The target was a metal ABC transporter ATPase from Caballeronia, possibly a single domain of it.

Target sequence: MGLGMQIACLGFASPGEVERDAGAELVLLSRTAGDILDCHLTVESYDDESGRRLHRARLDMVTCDLELLPGPGMTDAESRVAIHRAFEHAEHVLRERGSGR

Starting nanobody, numbered sequentially along the chain: QVQLVESGGGLVQAGGSLRLSCAASGRTSSIYFVGWFRQAPGKEREIVGAIVWLTGKAYYADSVRGRVTISRDYAQNTVYLQMNSLKPEDTAVYYCAADVPDWDSSSSPRREFDYWGQGTQVTVSS

Predicted structure:
């Protein structure tokens, strides 16, 4: 079975770009995915205290034995960058888990 | 700050059904993942299943697959565990637990949930 992904977009008028960017990142992540059953990407668009529009993204993974591997929130002015950093972190986590086997 | 309260436990005959509830309060919009766990006397706590709060996607441990259903009522801030075809080996204290990630900090991957309820006893008689 291929690696699944669930996406939640908060504060967006149109989530289509998030879905495209996440799809591209998932392809790359799947090369390092081991015992991962699903991924859950949450992306939020919000205004900070100064009124600047920011985006934060986090990627959580669920293993086949139902462990939650939470990811940290990644913040950037551009949603694509926040998403990329969240996936980059997940790839690092998976490499570390693989090296410990 | 999230508080979880389980309810719905009790005594039931083998083959019967029971529905447990997990009512969440506090900063419930921060809840990400809710799990159901159980612990029988003298045994280690084991996962029964889990549900993603926002999407409703549920996952089940092999030991209970086909006999349980996890659902949530987002408007009522409640997660349910429906258990059918109960067996004496299902006797345990059942807990719900929630993961509430800290958006403002980088954190290491965690294998356990942040908040736990006090538990509800389920006893299945033969």
């Amino acid at each position: 079975m291929g690696l699944g992904m669930q996406i939640a977009c908060l504060g967006f008028a149109s989530p289509g770009e998030v879905e495209r960017d996440a799809g591209a990142e998932l392809v790359l992540l799947s090369r390092t995915a081991g015992d991962i059953l699903d991924c859950h990407l949450t992306v939020e668009s919000y205004d900070d205290e100064s009124g600047r529009r920011l985006h934060r993204a986090r990627l959580d993974m669920v293993t086949c034995d139902l462990e939650l591997l939470p990811g940290p929130g990644m913040t950037d002015a551009e949603s694509r960058v926040a998403i990329h950093r969240a996936f980059e972190h997940a790839e690092h986590v998976l490499r570390e888990r693989g090296s410990g086997r | 700050q999230v508080q979880l309260v389980e309810s719905g436990g009790g005594l039931v005959q083998a083959g019967g059904s029971l529905r447990l509830s997990c009512a969440a309060s506090g900063r419930t919009s921060s809840i990400y993942f809710v799990g159901w766990f159980r612990q029988a006397p003298g045994k280690e706590r084991e996962i029964v299943g889990a549900i993603v709060w926002l999407t409703g996607k549920a996952y089940y441990a092999d030991s209970v697959r086909g006999r349980v259903t996890i659902s949530r009522d987002y408007a009522q801030n409640t997660v349910y565990l429906q258990m059918n075809s109960l067996k004496p080996e299902d006797t345990a204290v059942y807990y719900c637990a929630a993961d509430v990630p800290d958006w403002d900090s980088s954190s290491s991957p965690r294998r356990e949930f942040d908040y736990w309820g006090q538990g509800t006893q389920v006893t299945v008689s033969s």

All structures and changes in binding described here were computed, not measured in the laboratory.

Carrying Y32L in CDR1, the nanobody was predicted to bind about as well as the starting design. Its Tyr32 had rested against the target's His40 and Asp60. The leucine variant could not be placed reliably, so there were no new contacts to explain the tie. The starting design remained the incumbent, the best so far.

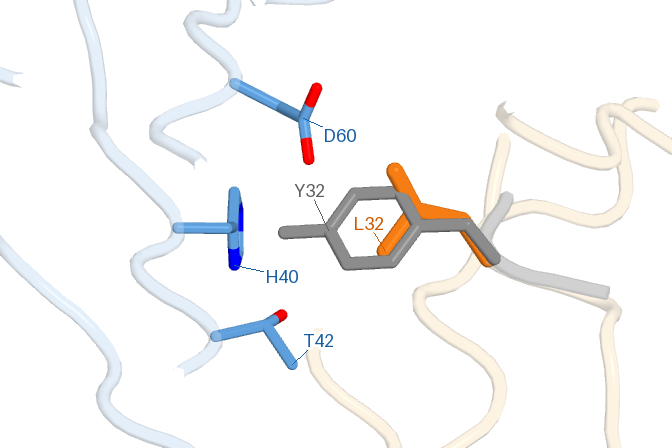
Y32L is shown near the target's His40, Thr42 and Asp60, with the old side chain gray, the new one orange and target residues blue. Dashes in these pictures mark polar contacts in a single prediction; the text follows the consensus of the predictions, so the two can differ.

For F33Y, also in CDR1, binding was expected to rise sharply. Phe33 had packed against the target's Val62 and Leu68, and tyrosine kept both contacts while adding a hydrogen bond to the backbone of Leu66. Elsewhere, binder Thr55 replaced Tyr32 against target His40, Tyr32 reached Leu68, and binder Arg111 lost its salt bridge to Glu67. The likeliest source of the gain was the hydroxyl, which added a polar anchor without sacrificing the ring. F33Y was carried forward.

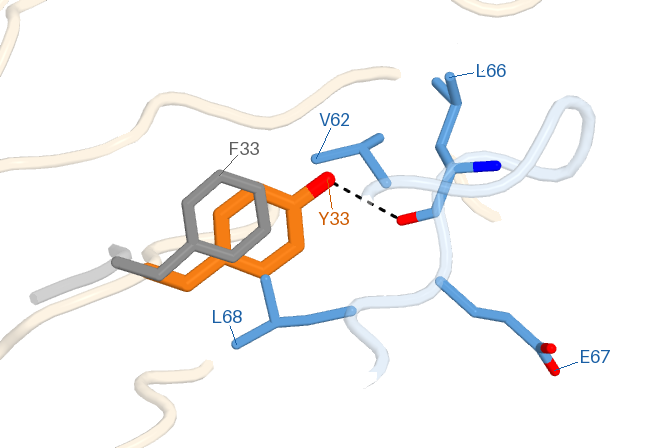
F33Y is shown with the target's Val62, Leu66, Glu67 and Leu68.

In CDR3, W103Y was predicted to weaken binding greatly. Trp103 had spread across the target's Thr42, Arg56, Ala57, Arg58 and Gly73, with a backbone-to-backbone hydrogen bond to Gly73. A smaller ring may have covered this surface less well, although the candidate gave no dependable structure to check. Tryptophan stayed.

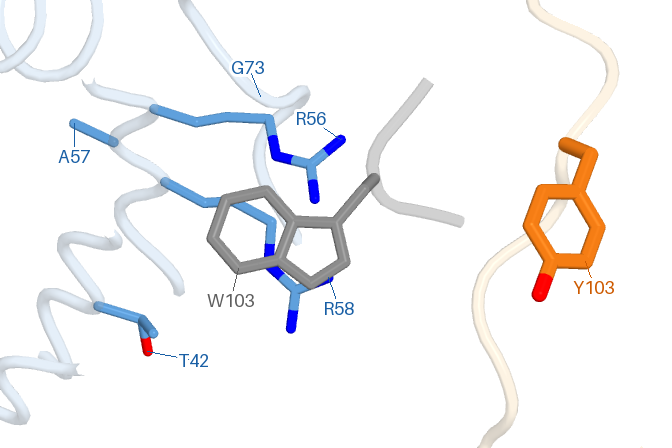
W103Y, overlaid on the earlier design's pose, is shown with the target's Thr42, Arg56, Ala57, Arg58 and Gly73.

The next candidate carried R111K in CDR3, and the predicted verdict was an equivalent binder. Arg111 had no consistent contact with the target in this incumbent. Lysine lay against the target's Glu67, but binder Trp103 slipped away from Ala57 and Gly73. These changes may have offset each other, and the substitution was not kept.

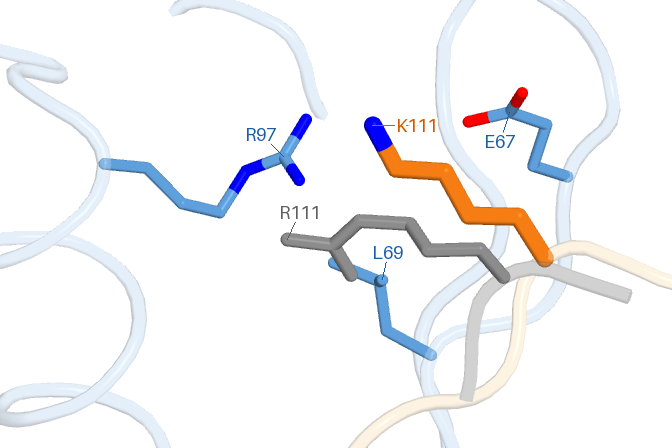
R111K is shown with the target's Glu67, Leu69 and Arg97.

All told, the P109R variant, altered in CDR3, was modelled as binding no differently. Pro109 had only grazed the target's Leu69, and arginine only grazed Pro70. Neither side chain engaged the surface much, which probably explained why so large a chemical change mattered so little. The incumbent stood.

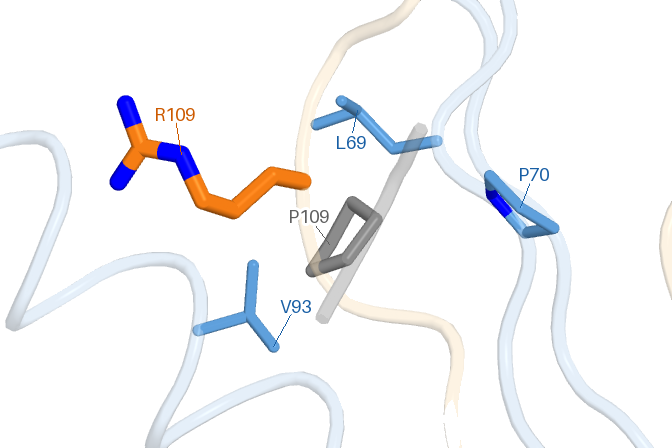
P109R is shown with the target's Leu69, Pro70 and Val93.

With S105W in CDR3, the nanobody was probably a far weaker binder than the incumbent. Ser105 had made only glancing contact with the target's Pro72, and no reliable arrangement emerged for the tryptophan variant. The bulky indole may have crowded the target loop or disturbed CDR3 itself. Serine was retained.

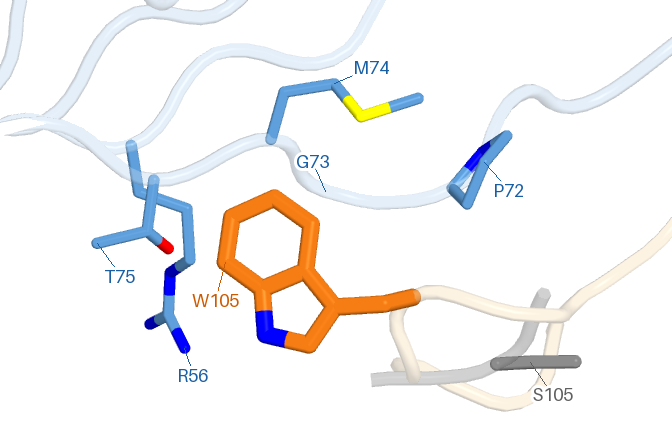
S105W, overlaid on the earlier design's pose, is shown with the target's Arg56, Pro72, Gly73, Met74 and Thr75.

For D99L in CDR3, the prediction was that binding would rise. Asp99 had scarcely reached the target's Leu68, whereas leucine packed against it, although binder Tyr33 lost contact with Val62. A carboxylate is a poor neighbour for a hydrocarbon side chain, so a nonpolar partner plausibly suited Leu68 better. This candidate became the incumbent.

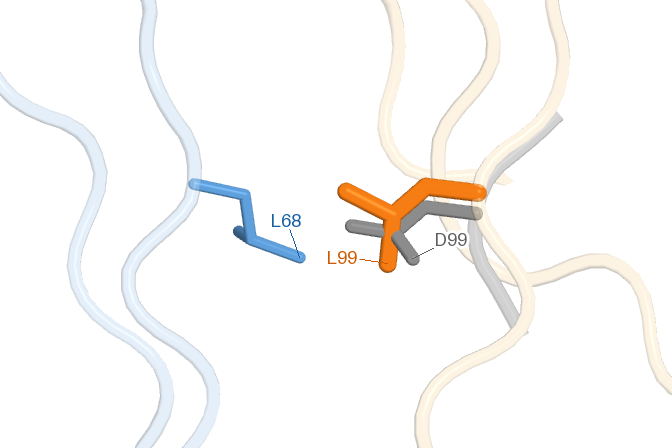
D99L is shown with the target's Leu68.

The CDR2 substitution Y59H was predicted to weaken binding. Tyr59 had packed against the target's Leu37, Asp38, Val62 and Leu66 and hydrogen-bonded to Asp38 and His40. Histidine kept much of this but lost the Leu66 contact and the bond to Asp38, presumably because it was shorter. Elsewhere, binder Ser107 gained a bond to the backbone of target Pro70, and binder Leu54 left Ala8. Tyrosine stayed.

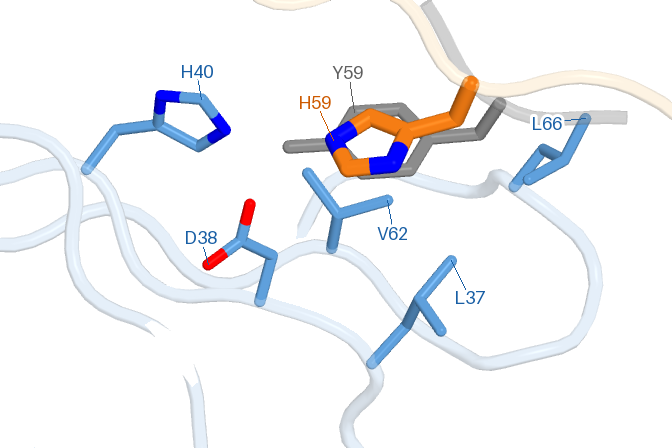
Y59H is shown with the target's Leu37, Asp38, His40, Val62 and Leu66.

W103Y was then tried on the incumbent containing Leu99, and the computed verdict was an improved binder. Here Trp103 had packed against the target's Thr42, Arg56 and Arg58. Tyrosine packed against Arg58, Asp60 and Gly71, kept the backbone bond to Gly73, and added hydrogen bonds to Arg58 and Asp60. Those bonds probably suited this charged patch, and the substitution was adopted. Only D99L distinguished this candidate from the earlier W103Y, so the effect seemed to depend on context, though the contacts did not reveal why.

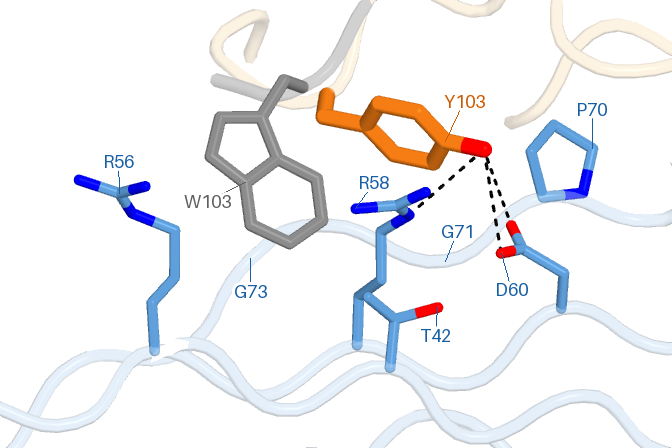
W103Y is shown with the target's Thr42, Arg56, Arg58, Asp60, Pro70, Gly71 and Gly73.

On balance, the CDR3 variant P101L was predicted to bind more weakly. Proline and leucine both packed against the target's Pro70, but binder Tyr103 lost its hydrogen bonds to Arg58 and Asp60 and its packing on Asp60. New contacts from binder Thr55 to Gln6, and a salt bridge from binder Arg110 to Glu67, apparently did not compensate. Proline's rigid ring may have held the loop in shape, and it was kept.

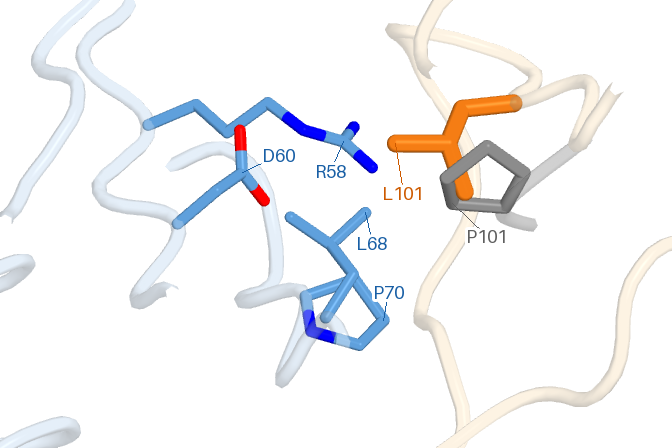
P101L is shown with the target's Arg58, Asp60, Leu68 and Pro70.

Carrying Y103R in CDR3, the nanobody was probably a stronger binder than the incumbent. Where tyrosine had hydrogen-bonded to the target's Arg58 and Asp60, arginine formed a salt bridge with Asp60 and a hydrogen bond to the backbone of Gly71. It preserved the packing on Arg58 and the backbone bond to Gly73. The new interactions seemed to outweigh the nearby positive charge of Arg58, and Arg103 was carried forward.

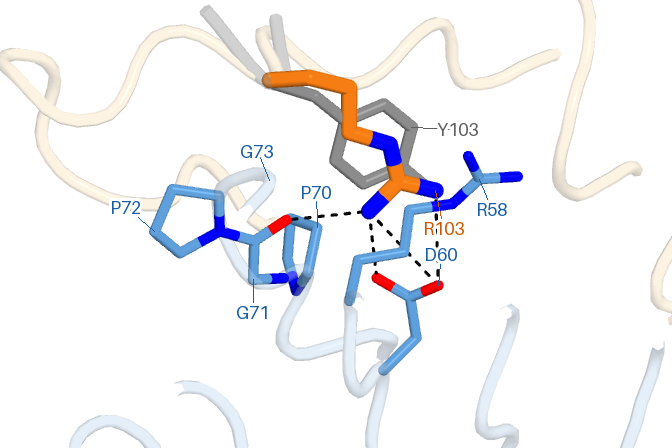
Y103R is shown with the target's Arg58, Asp60, Pro70, Gly71, Pro72 and Gly73.

For K57H in CDR2, binding was expected to hold. Lys57 had packed against the target's Gln6 and His40 and formed a salt bridge with Asp38. Histidine kept the packing and traded the salt bridge for a hydrogen bond to Gln6, apparently an even exchange. The incumbent was unchanged.

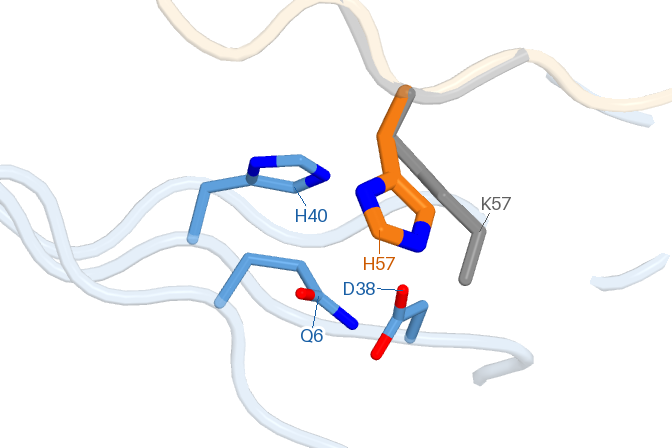
K57H is shown with the target's Gln6, Asp38 and His40.

Back in CDR1, Y33D was predicted to weaken binding severely. Tyr33 had bonded to the backbone of the target's Leu66 and packed against Leu68. The candidate's placement was uncertain, but aspartate would have removed the ring, shortened the reach and brought a charge to a largely nonpolar patch. It was discarded.

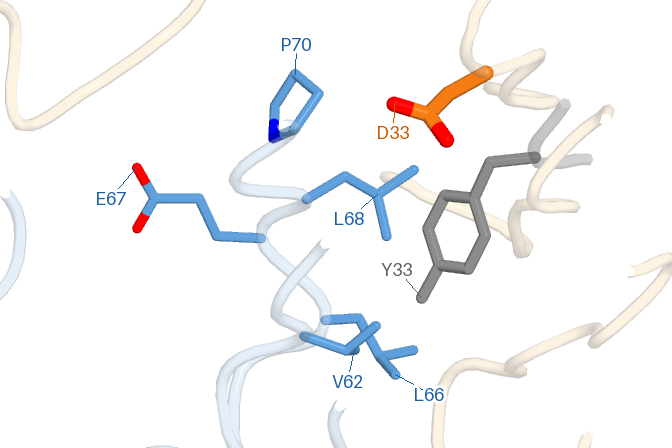
Y33D is shown with the target's Val62, Leu66, Glu67, Leu68 and Pro70.

For the CDR2 candidate Y59L, the predicted verdict was a badly impaired binder. No trustworthy complex was obtained, but leucine's side chain could have made neither of Tyr59's hydrogen bonds, to the target's Asp38 and His40. Histidine had kept one and suffered less, which suggested that this site needed polar bonding as well as packing. Tyr59 remained.

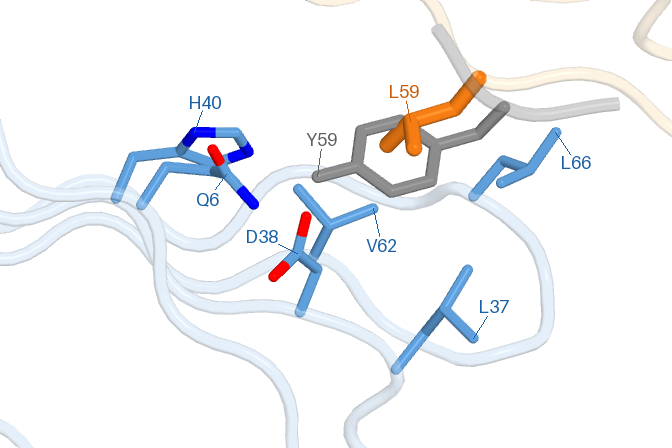
Y59L is shown with the target's Gln6, Leu37, Asp38, His40, Val62 and Leu66.

Overall, the CDR3 variant R110L was computed to bind much as the incumbent did. Arg110 had only brushed the target's Leu68 and Pro70, while leucine settled against Glu67 and Leu69. Binder Tyr33 regained Val62, and binder Pro109 lost Pro70. The added packing brought no clear predicted benefit, and the substitution was left behind.

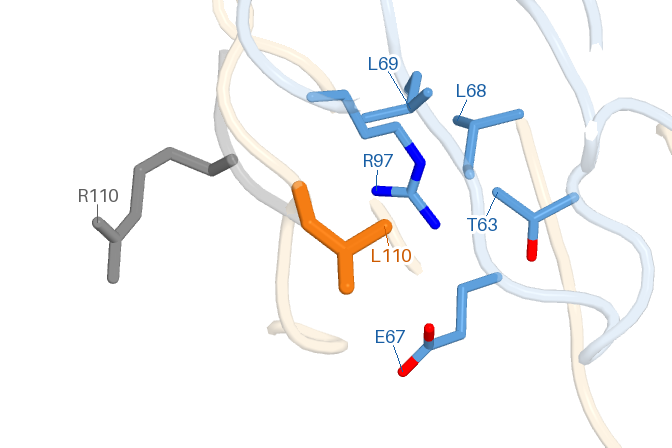
R110L, with the old binder overlaid on the new pose, is shown with the target's Thr63, Glu67, Leu68, Leu69 and Arg97.

With Y33H in CDR1, the nanobody was likely a much weaker binder. Its position on the target could not be established with confidence. Histidine, smaller and more polar than tyrosine or phenylalanine, probably could neither cover the target's Leu68 as well nor match tyrosine's reach to the Leu66 backbone. Tyr33 stayed.

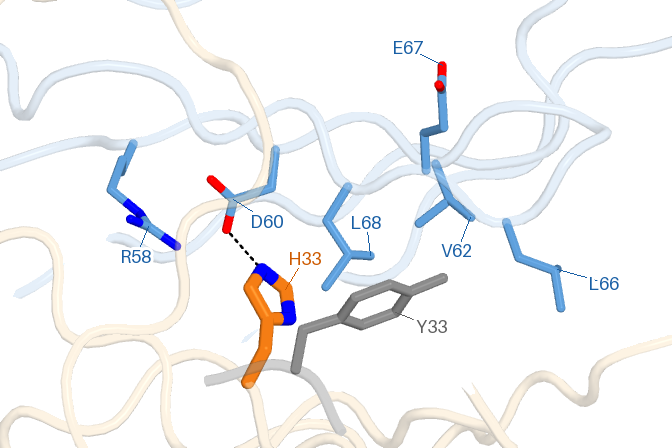
Y33H is shown with the target's Arg58, Asp60, Val62, Leu66, Glu67 and Leu68.

For R103K in CDR3, binding was expected to fall steeply. Arg103 had engaged the target's Arg58, Asp60, Gly71 and Gly73, but lysine made only slight contact with Gly73, and binder Pro109 also left Pro70. Positive charge alone was evidently insufficient. Arginine's flat guanidinium group can pack somewhat like a ring while donating several hydrogen bonds, a combination lysine lacks. Arginine was retained.

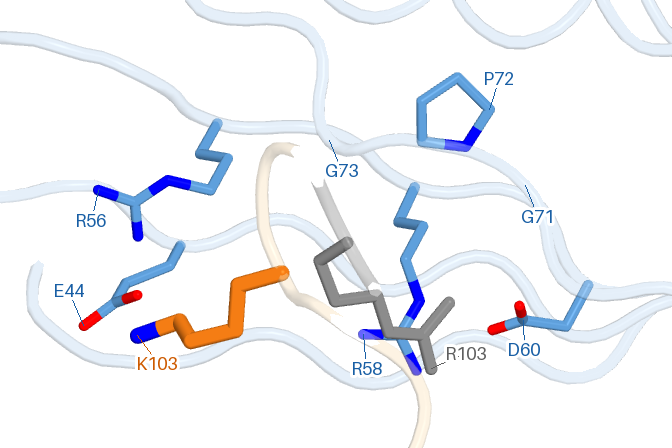
R103K is shown with the target's Glu44, Arg56, Arg58, Asp60, Gly71, Pro72 and Gly73.

The CDR3 substitution R111F was predicted to weaken binding greatly. In this incumbent, Arg111 formed a salt bridge with the target's Glu67 and packed against Leu69. The variant yielded no reliable structure, but phenylalanine could not have paired with the glutamate. Since lysine had been tolerated earlier, a flexible, positive side chain seemed to suit the position. The incumbent stood.

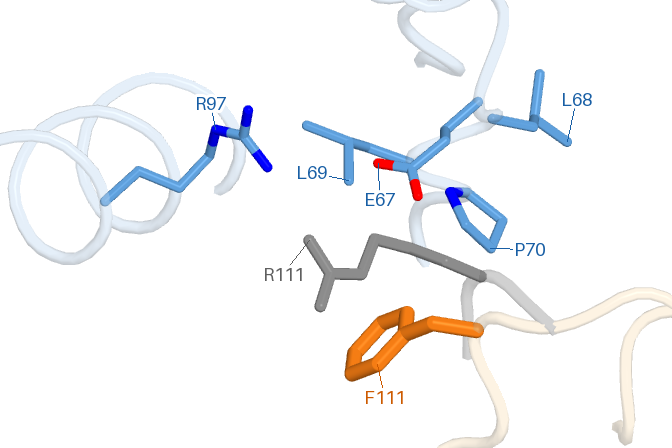
R111F, overlaid on the earlier design's pose, is shown with the target's Glu67, Leu68, Leu69, Pro70 and Arg97.

The best design overall carried F33Y, D99L and W103R, the last reached by way of tyrosine. It was predicted to bind far better than the starting nanobody, and its interface was modelled with confidence.

Final sequence: QVQLVESGGGLVQAGGSLRLSCAASGRTSSIYYVGWFRQAPGKEREIVGAIVWLTGKAYYADSVRGRVTISRDYAQNTVYLQMNSLKPEDTAVYYCAALVPDRDSSSSPRREFDYWGQGTQVTVSS

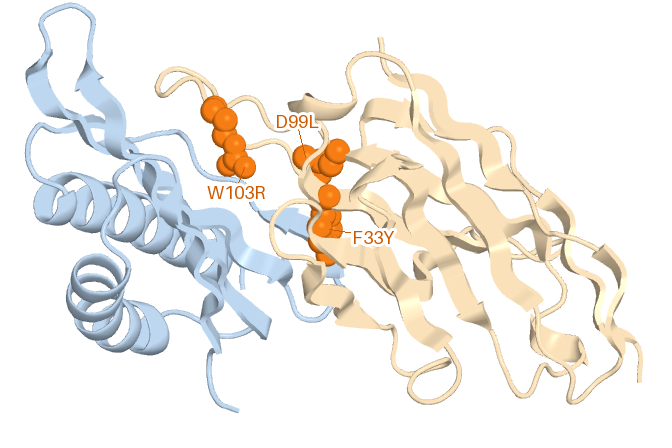
The whole final complex is shown with the target pale blue, the binder pale orange and the side chains that differ from the start as orange spheres.

Against this target, the predictions favored side chains that combined packing with well-placed polar bonds. The target's Leu66 and Leu68 were best served by tyrosine at binder position 33, bonding to the backbone of one and packing against the other, with leucine at 99 also covering Leu68. Around the target's Asp38 and His40, tyrosine at binder position 59 supplied both hydrogen bonds and nonpolar contact. At the target's Arg58, Asp60 and the Gly71 to Gly73 loop, arginine at binder position 103 fared best, probably helped by proline at 101. A positive side chain at 111 suited the target's Glu67, while binder positions 32, 57, 109 and 110 each tolerated the one replacement tried.

The predictions disfavored aspartate or histidine at binder position 33, histidine or leucine at 59, leucine at 101, lysine at 103, tryptophan at 105 and phenylalanine at 111. Tyrosine at 103 was favored over tryptophan only once Leu99 was present, so a substitution had to be judged in the design that would carry it.